# Side-chain swaps in a minibinder against a Sedimentibacter nucleotidyltransferase domain protein

The binder covered one face of a target helix, the loop that followed it, and a threonine from a separate loop. This surface, on a nucleotidyltransferase domain-containing protein from Sedimentibacter, mixed acidic and polar side chains with exposed backbone.

Target sequence: MINSILINYKLINELKIHENLKEDILKCVQIIVAERIPIKKIGLFGSCSRGEANATSDIDLVVITNHQTTRVERGLIFDAVNCIDLNTKCDIVFYTDEQLISSSRWFEKSIKENVIWIGGI

Starting minibinder, 76 residues: QSEEEEEEREDRALHRARLRVYRNLRRFLRKVERKLAALRAAGSSAAARAAIASEEKKKKRYEELIERYKRLIEAQ

All structures and binding effects here were computed and would need experiments to confirm them.

At the start, the binder's first helix placed Val21, Asn24, Phe28 and Lys31 along the target from Asp79 to Asp85. Its second helix reached target Thr56 through Lys57, the loop from Asp85 to Lys89 through Lys58, Arg61 and Tyr62, and the target helix through Leu65 and Tyr69. Each candidate carried one swap and was compared with the template, the best design up to that point.

## R20T

Predicted binding to the target fell sharply after R20T. Arg20, in the binder's first helix, had only grazed target Cys83, yet the threonine candidate could not be placed reliably on the target. So light a contact did not explain the loss, though threonine's branched side chain may have suited the helix poorly. The template kept Arg20.

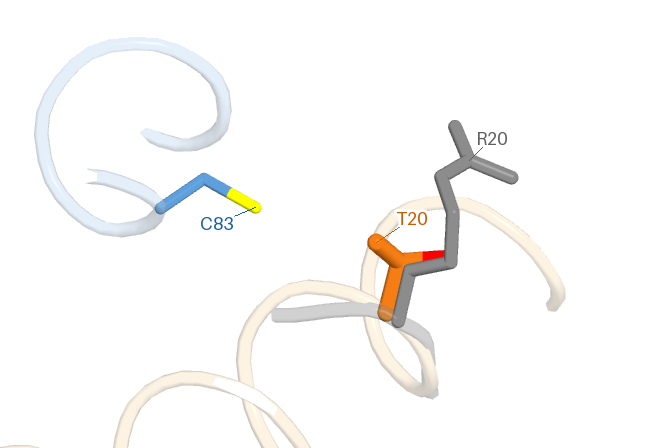
R20T overlaid on the earlier design's pose near target Cys83, with the old side chain gray, the new one orange and the target blue. Here and below, any dashes link polar atoms that lie close in one sampled model; some don't hold up in repeat predictions, and the text doesn't count them.

## Y62F

The Y62F variant was predicted to bind more strongly. Tyr62, in the binder's second helix, had hydrogen-bonded to target Asp85 and the backbone of Leu86, whereas phenylalanine only brushed those residues. The contacts alone did not explain the gain. Possibly the hydroxyl's bonds had not repaid the cost of taking it out of water. This candidate became the template.

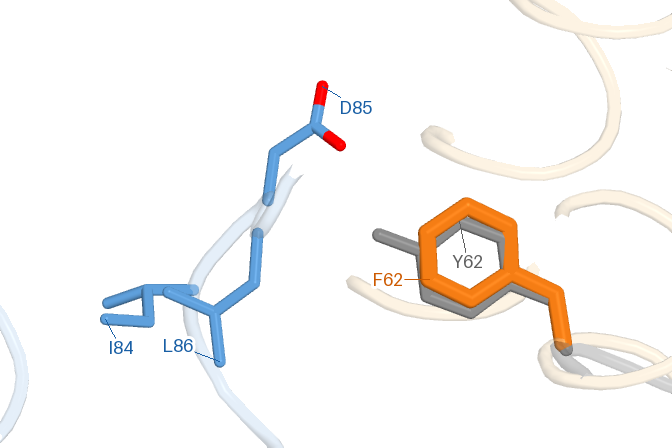
Y62F beside target Ile84, Asp85 and Leu86.

## F28L

Following F28L, the binder was expected to hold the target far less tightly. Phe28 in the first helix had lain across target Cys83, Ile84 and Asp85, but leucine reached only Asp85. Binder Val21 also lost its packing on target Asn82. The broad, flat ring seemed to cover the start of the loop in a way leucine could not, and Phe28 stayed.

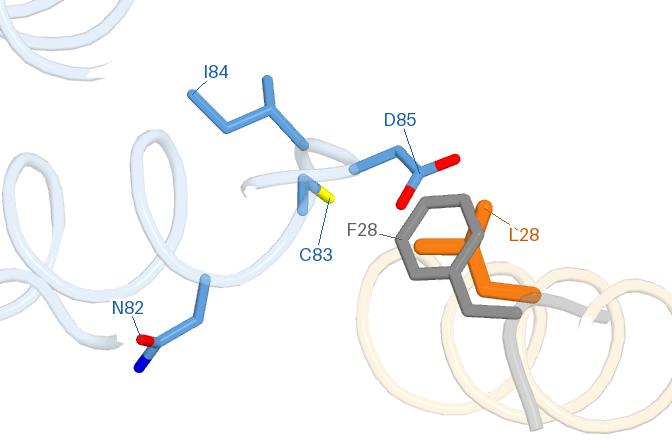
F28L with target Asn82, Cys83, Ile84 and Asp85.

## K57R

With K57R, computed binding came out much weaker than for the template. Lys57 in the second helix had rested against target Thr56 and hydrogen-bonded to its backbone; arginine kept only the packing. Elsewhere, binder Arg61 lost its bond to the target's Asn87 backbone, while binder Arg18 gained a salt bridge to target Asp79. The charge was unchanged, so the bulkier tip may have disturbed the fit. The swap was dropped.

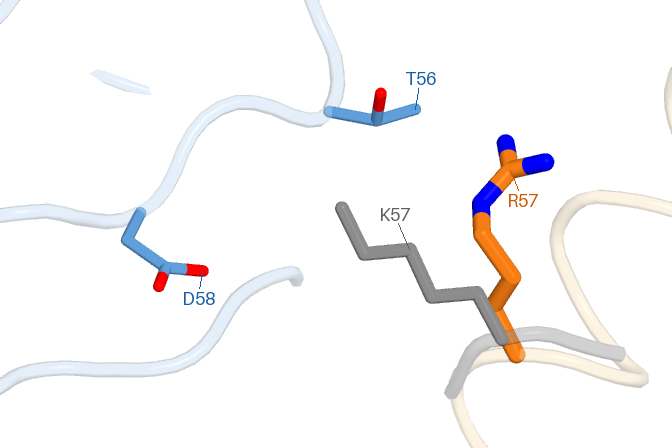
K57R near target Thr56 and Asp58.

## R61Y

Modelled binding after R61Y was greatly reduced. Arg61 in the second helix had hydrogen-bonded to the backbone of target Leu86 and Asn87 while lying against Thr88 and Lys89. Tyrosine gave no dependable model of the complex. A rigid ring presumably could not follow the loop or bond to it as arginine had. The template was unchanged.

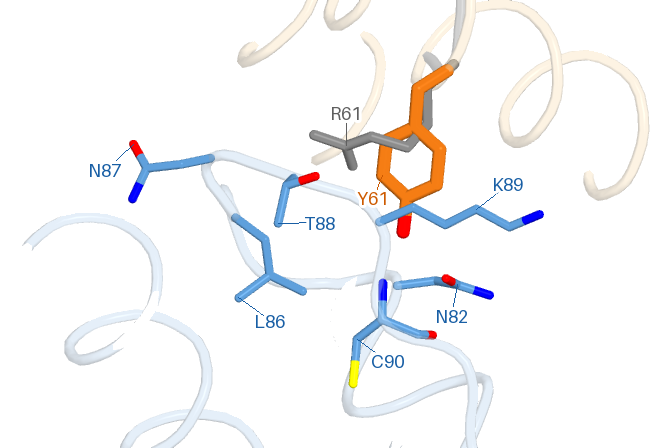
R61Y overlaid on the earlier design's pose, with target Asn82 and the stretch from Leu86 to Cys90.

## N24E

The N24E variant was predicted to bind less strongly. Asn24 in the first helix had packed against target Cys83 and hydrogen-bonded to its backbone, and glutamate retained only the packing. Glutamate cannot ordinarily donate a hydrogen bond, and its charge may have been unwelcome between target Asp79 and Asp85. Asn24 was retained.

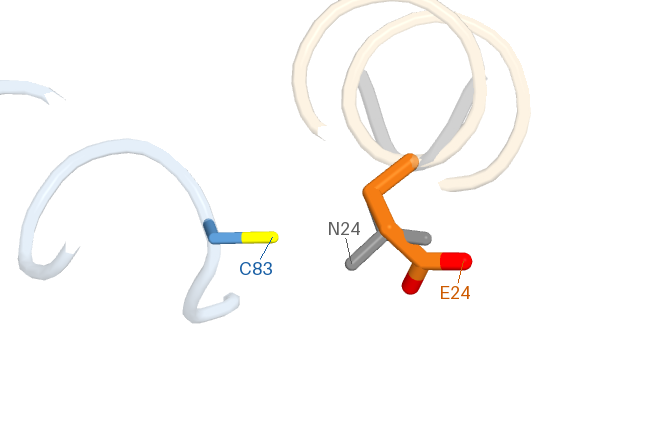
N24E next to target Cys83.

## S54H

Following S54H, the binder was expected to bind about as tightly as the template. Ser54 in the second helix had scarcely reached target Thr56, and the larger histidine settled against it. Extra contact at this edge of the site apparently added little, and the swap was not carried forward.

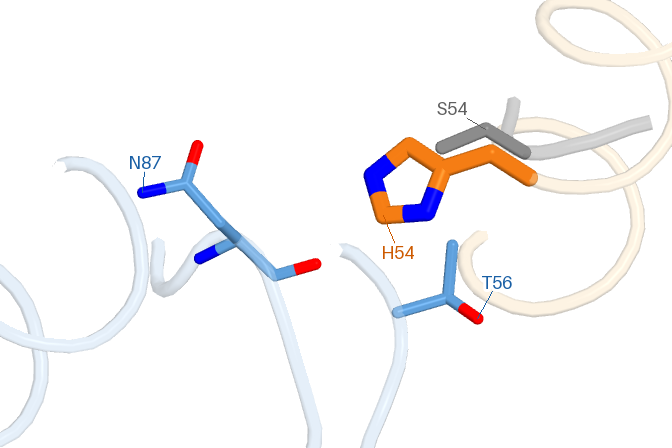
S54H near target Thr56 and Asn87.

## L65F

With L65F, predicted binding came out far weaker. Leu65 in the second helix had sat against target Asn82, and phenylalanine left the binder without a well-defined position on the target. The space there may have been too tight for an aromatic ring. Leu65 remained.

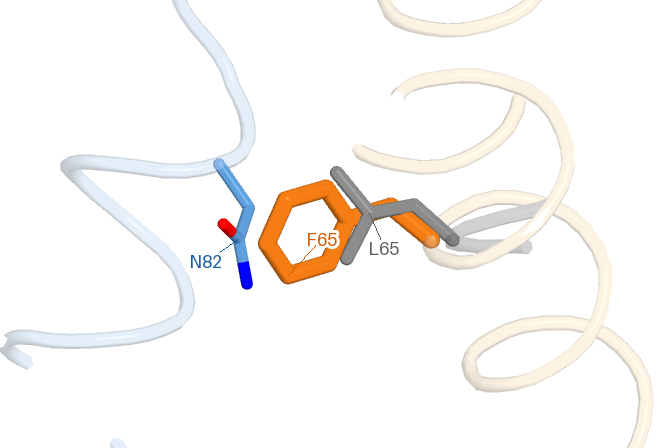
L65F overlaid on the earlier design's pose beside target Asn82.

## K58M

Computed binding dropped steeply after K58M. Binder Lys58, in the second helix, had formed a salt bridge with target Asp85; the methionine candidate yielded no trustworthy complex. Methionine has a similar reach but no charge, which suggested that the charge pairing was what mattered. The template kept its lysine.

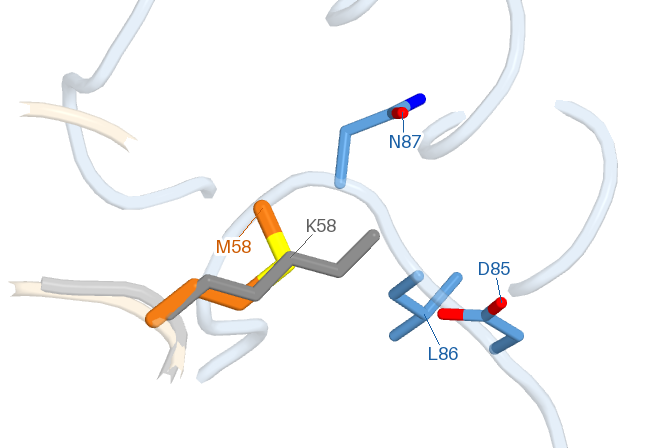
K58M overlaid on the earlier design's pose, with target Asp85, Leu86 and Asn87.

## R61M

The R61M variant was expected to bind much less strongly, and its placement on the target was uncertain. Methionine might have mimicked the way Arg61's stem lay against target Thr88 and Lys89, but it had no donors for the backbone of Leu86 and Asn87. A long, flexible chain alone seemed insufficient, and the swap was set aside.

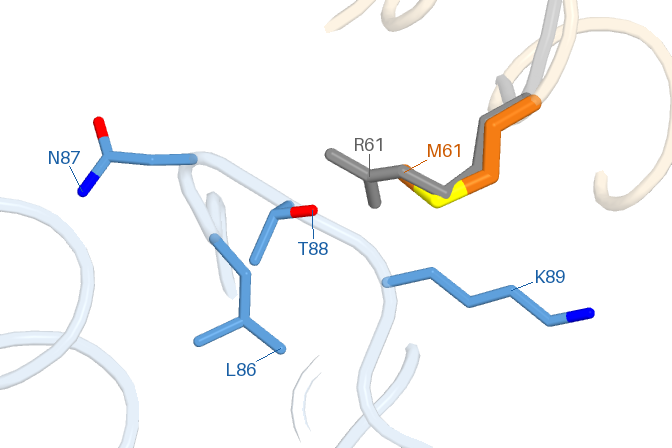
R61M overlaid on the earlier design's pose along target Leu86 to Lys89.

## R61T

Following R61T, the binder was predicted to bind far less tightly, again without a reliable bound arrangement. Threonine offered a hydroxyl but was probably too short to reach the target backbone at Leu86 and Asn87. Together with tyrosine and methionine, it suggested that this position needed arginine's combination of length, flexibility and charged donors. Arg61 stayed.

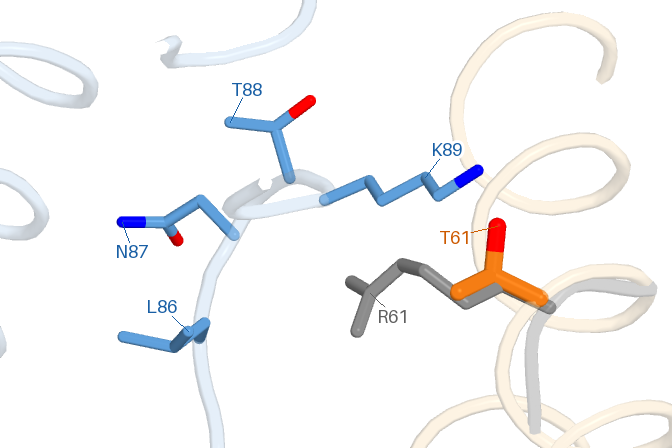
R61T overlaid on the earlier design's pose, facing target Leu86 to Lys89.

## F28Y

With F28Y, modelled binding came out weaker than for the template. Tyrosine preserved Phe28's packing on target Cys83, Ile84 and Asp85 and added hydrogen bonds to the backbone of Cys83 and Asp85. These contacts did not account for the decline, although burying the hydroxyl may have cost more than it returned. The loss was milder than with leucine, consistent with the ring being useful. Phenylalanine was kept.

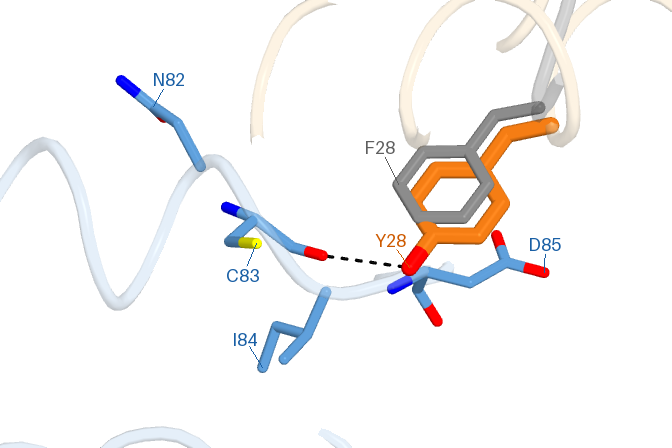
F28Y against target Asn82, Cys83, Ile84 and Asp85.

## A17S

Predicted binding to the target improved after A17S. Ala17 in the first helix had made no consistent contact, whereas serine touched target Asp79 and hydrogen-bonded to it. Earlier turns of the binder helix also engaged: Glu10 met target Val72, Asp11 formed a salt bridge with target Arg71, and Leu14 rested on target Gly75. A small donor beside the carboxylate may have helped seat this whole stretch. The candidate became the new template.

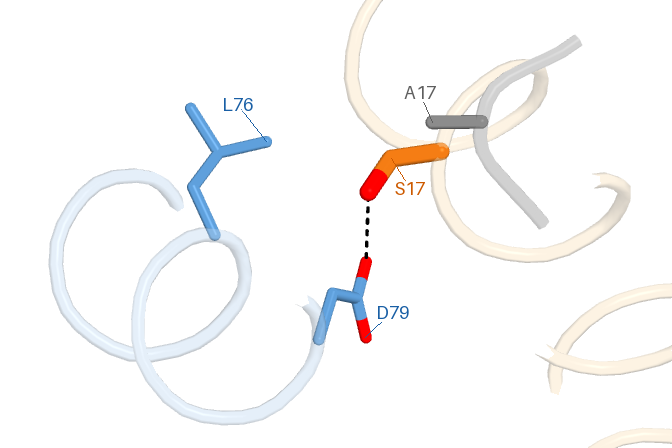
A17S near target Leu76 and Asp79.

## R18K

The R18K variant was predicted to bind less strongly. Arg18 in the first helix had stood near the like charge of target Arg71, and lysine instead formed a salt bridge with target Asp79. That looked favorable locally, but binder Leu65 lost its packing on target Asn82. The new pairing may have shifted the binder at the expense of the second helix. Arg18 was retained.

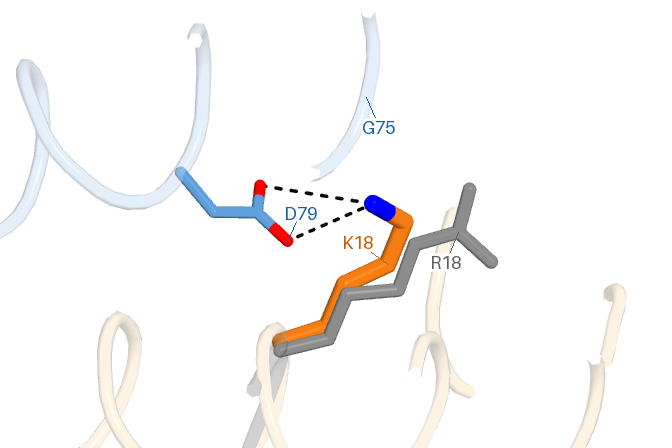
R18K with target Gly75 and Asp79.

## V21A

Following V21A, the binder was expected to bind more tightly. Val21 in the first helix had pressed against target Asp79, Asn82 and Cys83; alanine touched only Asp79. Binder Asn24 also lost its hydrogen bond to the Cys83 backbone, so the contacts offered no direct explanation. Alanine favors helices and may have eased crowding. This candidate took over as the template.

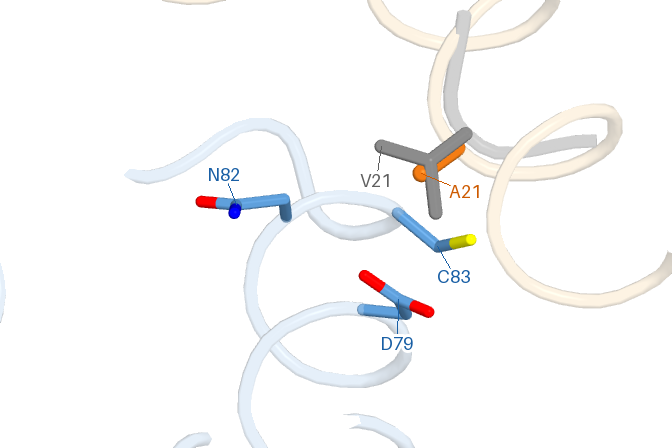
V21A facing target Asp79, Asn82 and Cys83.

## L25E

With L25E, computed binding came out much weaker than for the template. Leu25 in the first helix had only skimmed target Asn82, yet glutamate produced no credible bound model. The lost contact seemed too minor to be the cause. Leucine may have supported the packing between the binder's helices, or the acidic target surface may have repelled the new charge. The swap was discarded.

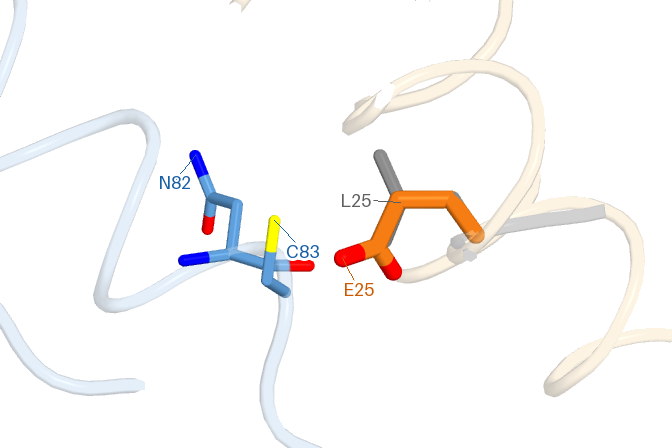
L25E overlaid on the earlier design's pose near target Asn82 and Cys83.

## The resulting design

The best design carried Y62F + A17S + V21A. It was predicted to bind far better than the starting design, with a confidently modelled interface.

Final sequence: QSEEEEEEREDRALHRSRLRAYRNLRRFLRKVERKLAALRAAGSSAAARAAIASEEKKKKRFEELIERYKRLIEAQ

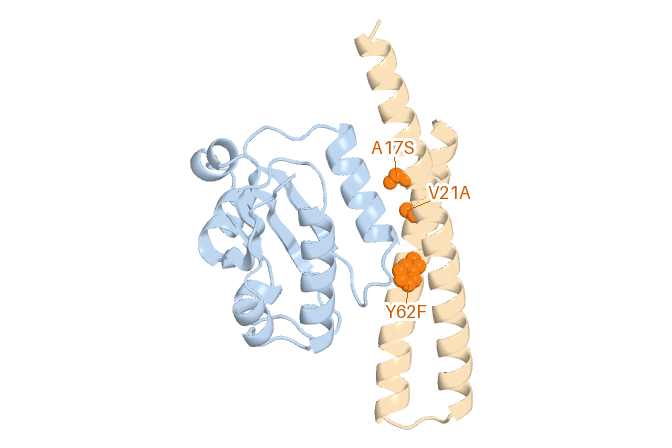
The whole final complex, with the target pale blue, the binder pale orange and the side chains changed from the start as orange spheres.

## What the predictions favored for this target

Along the target loop, the predictions favored arginine at binder position 61 to bond with the Leu86 and Asn87 backbone, lysine at 58 to pair with Asp85, and phenylalanine at 28 to cover Cys83 to Asp85. Lysine at 57 suited target Thr56 much better than arginine did.

Against the target helix, they favored a small hydrogen-bond donor at binder position 17 for Asp79, alanine at 21, asparagine at 24 beside Cys83, and leucine at 65 against Asn82. Binder Arg18, Arg20 and Leu25 were worth keeping despite their unpromising contacts. Binder Lys31 paired with target Asp85, and binder Tyr69 bonded to target Asp79 and Asn82, but neither was varied.

The changes to avoid were glutamate at binder positions 24 or 25, loss of the positive charge at 58 or 61, an aromatic ring at 65, and tyrosine in place of phenylalanine at 28 or 62. On this surface, an added hydrogen bond or salt bridge did not by itself mean stronger predicted binding.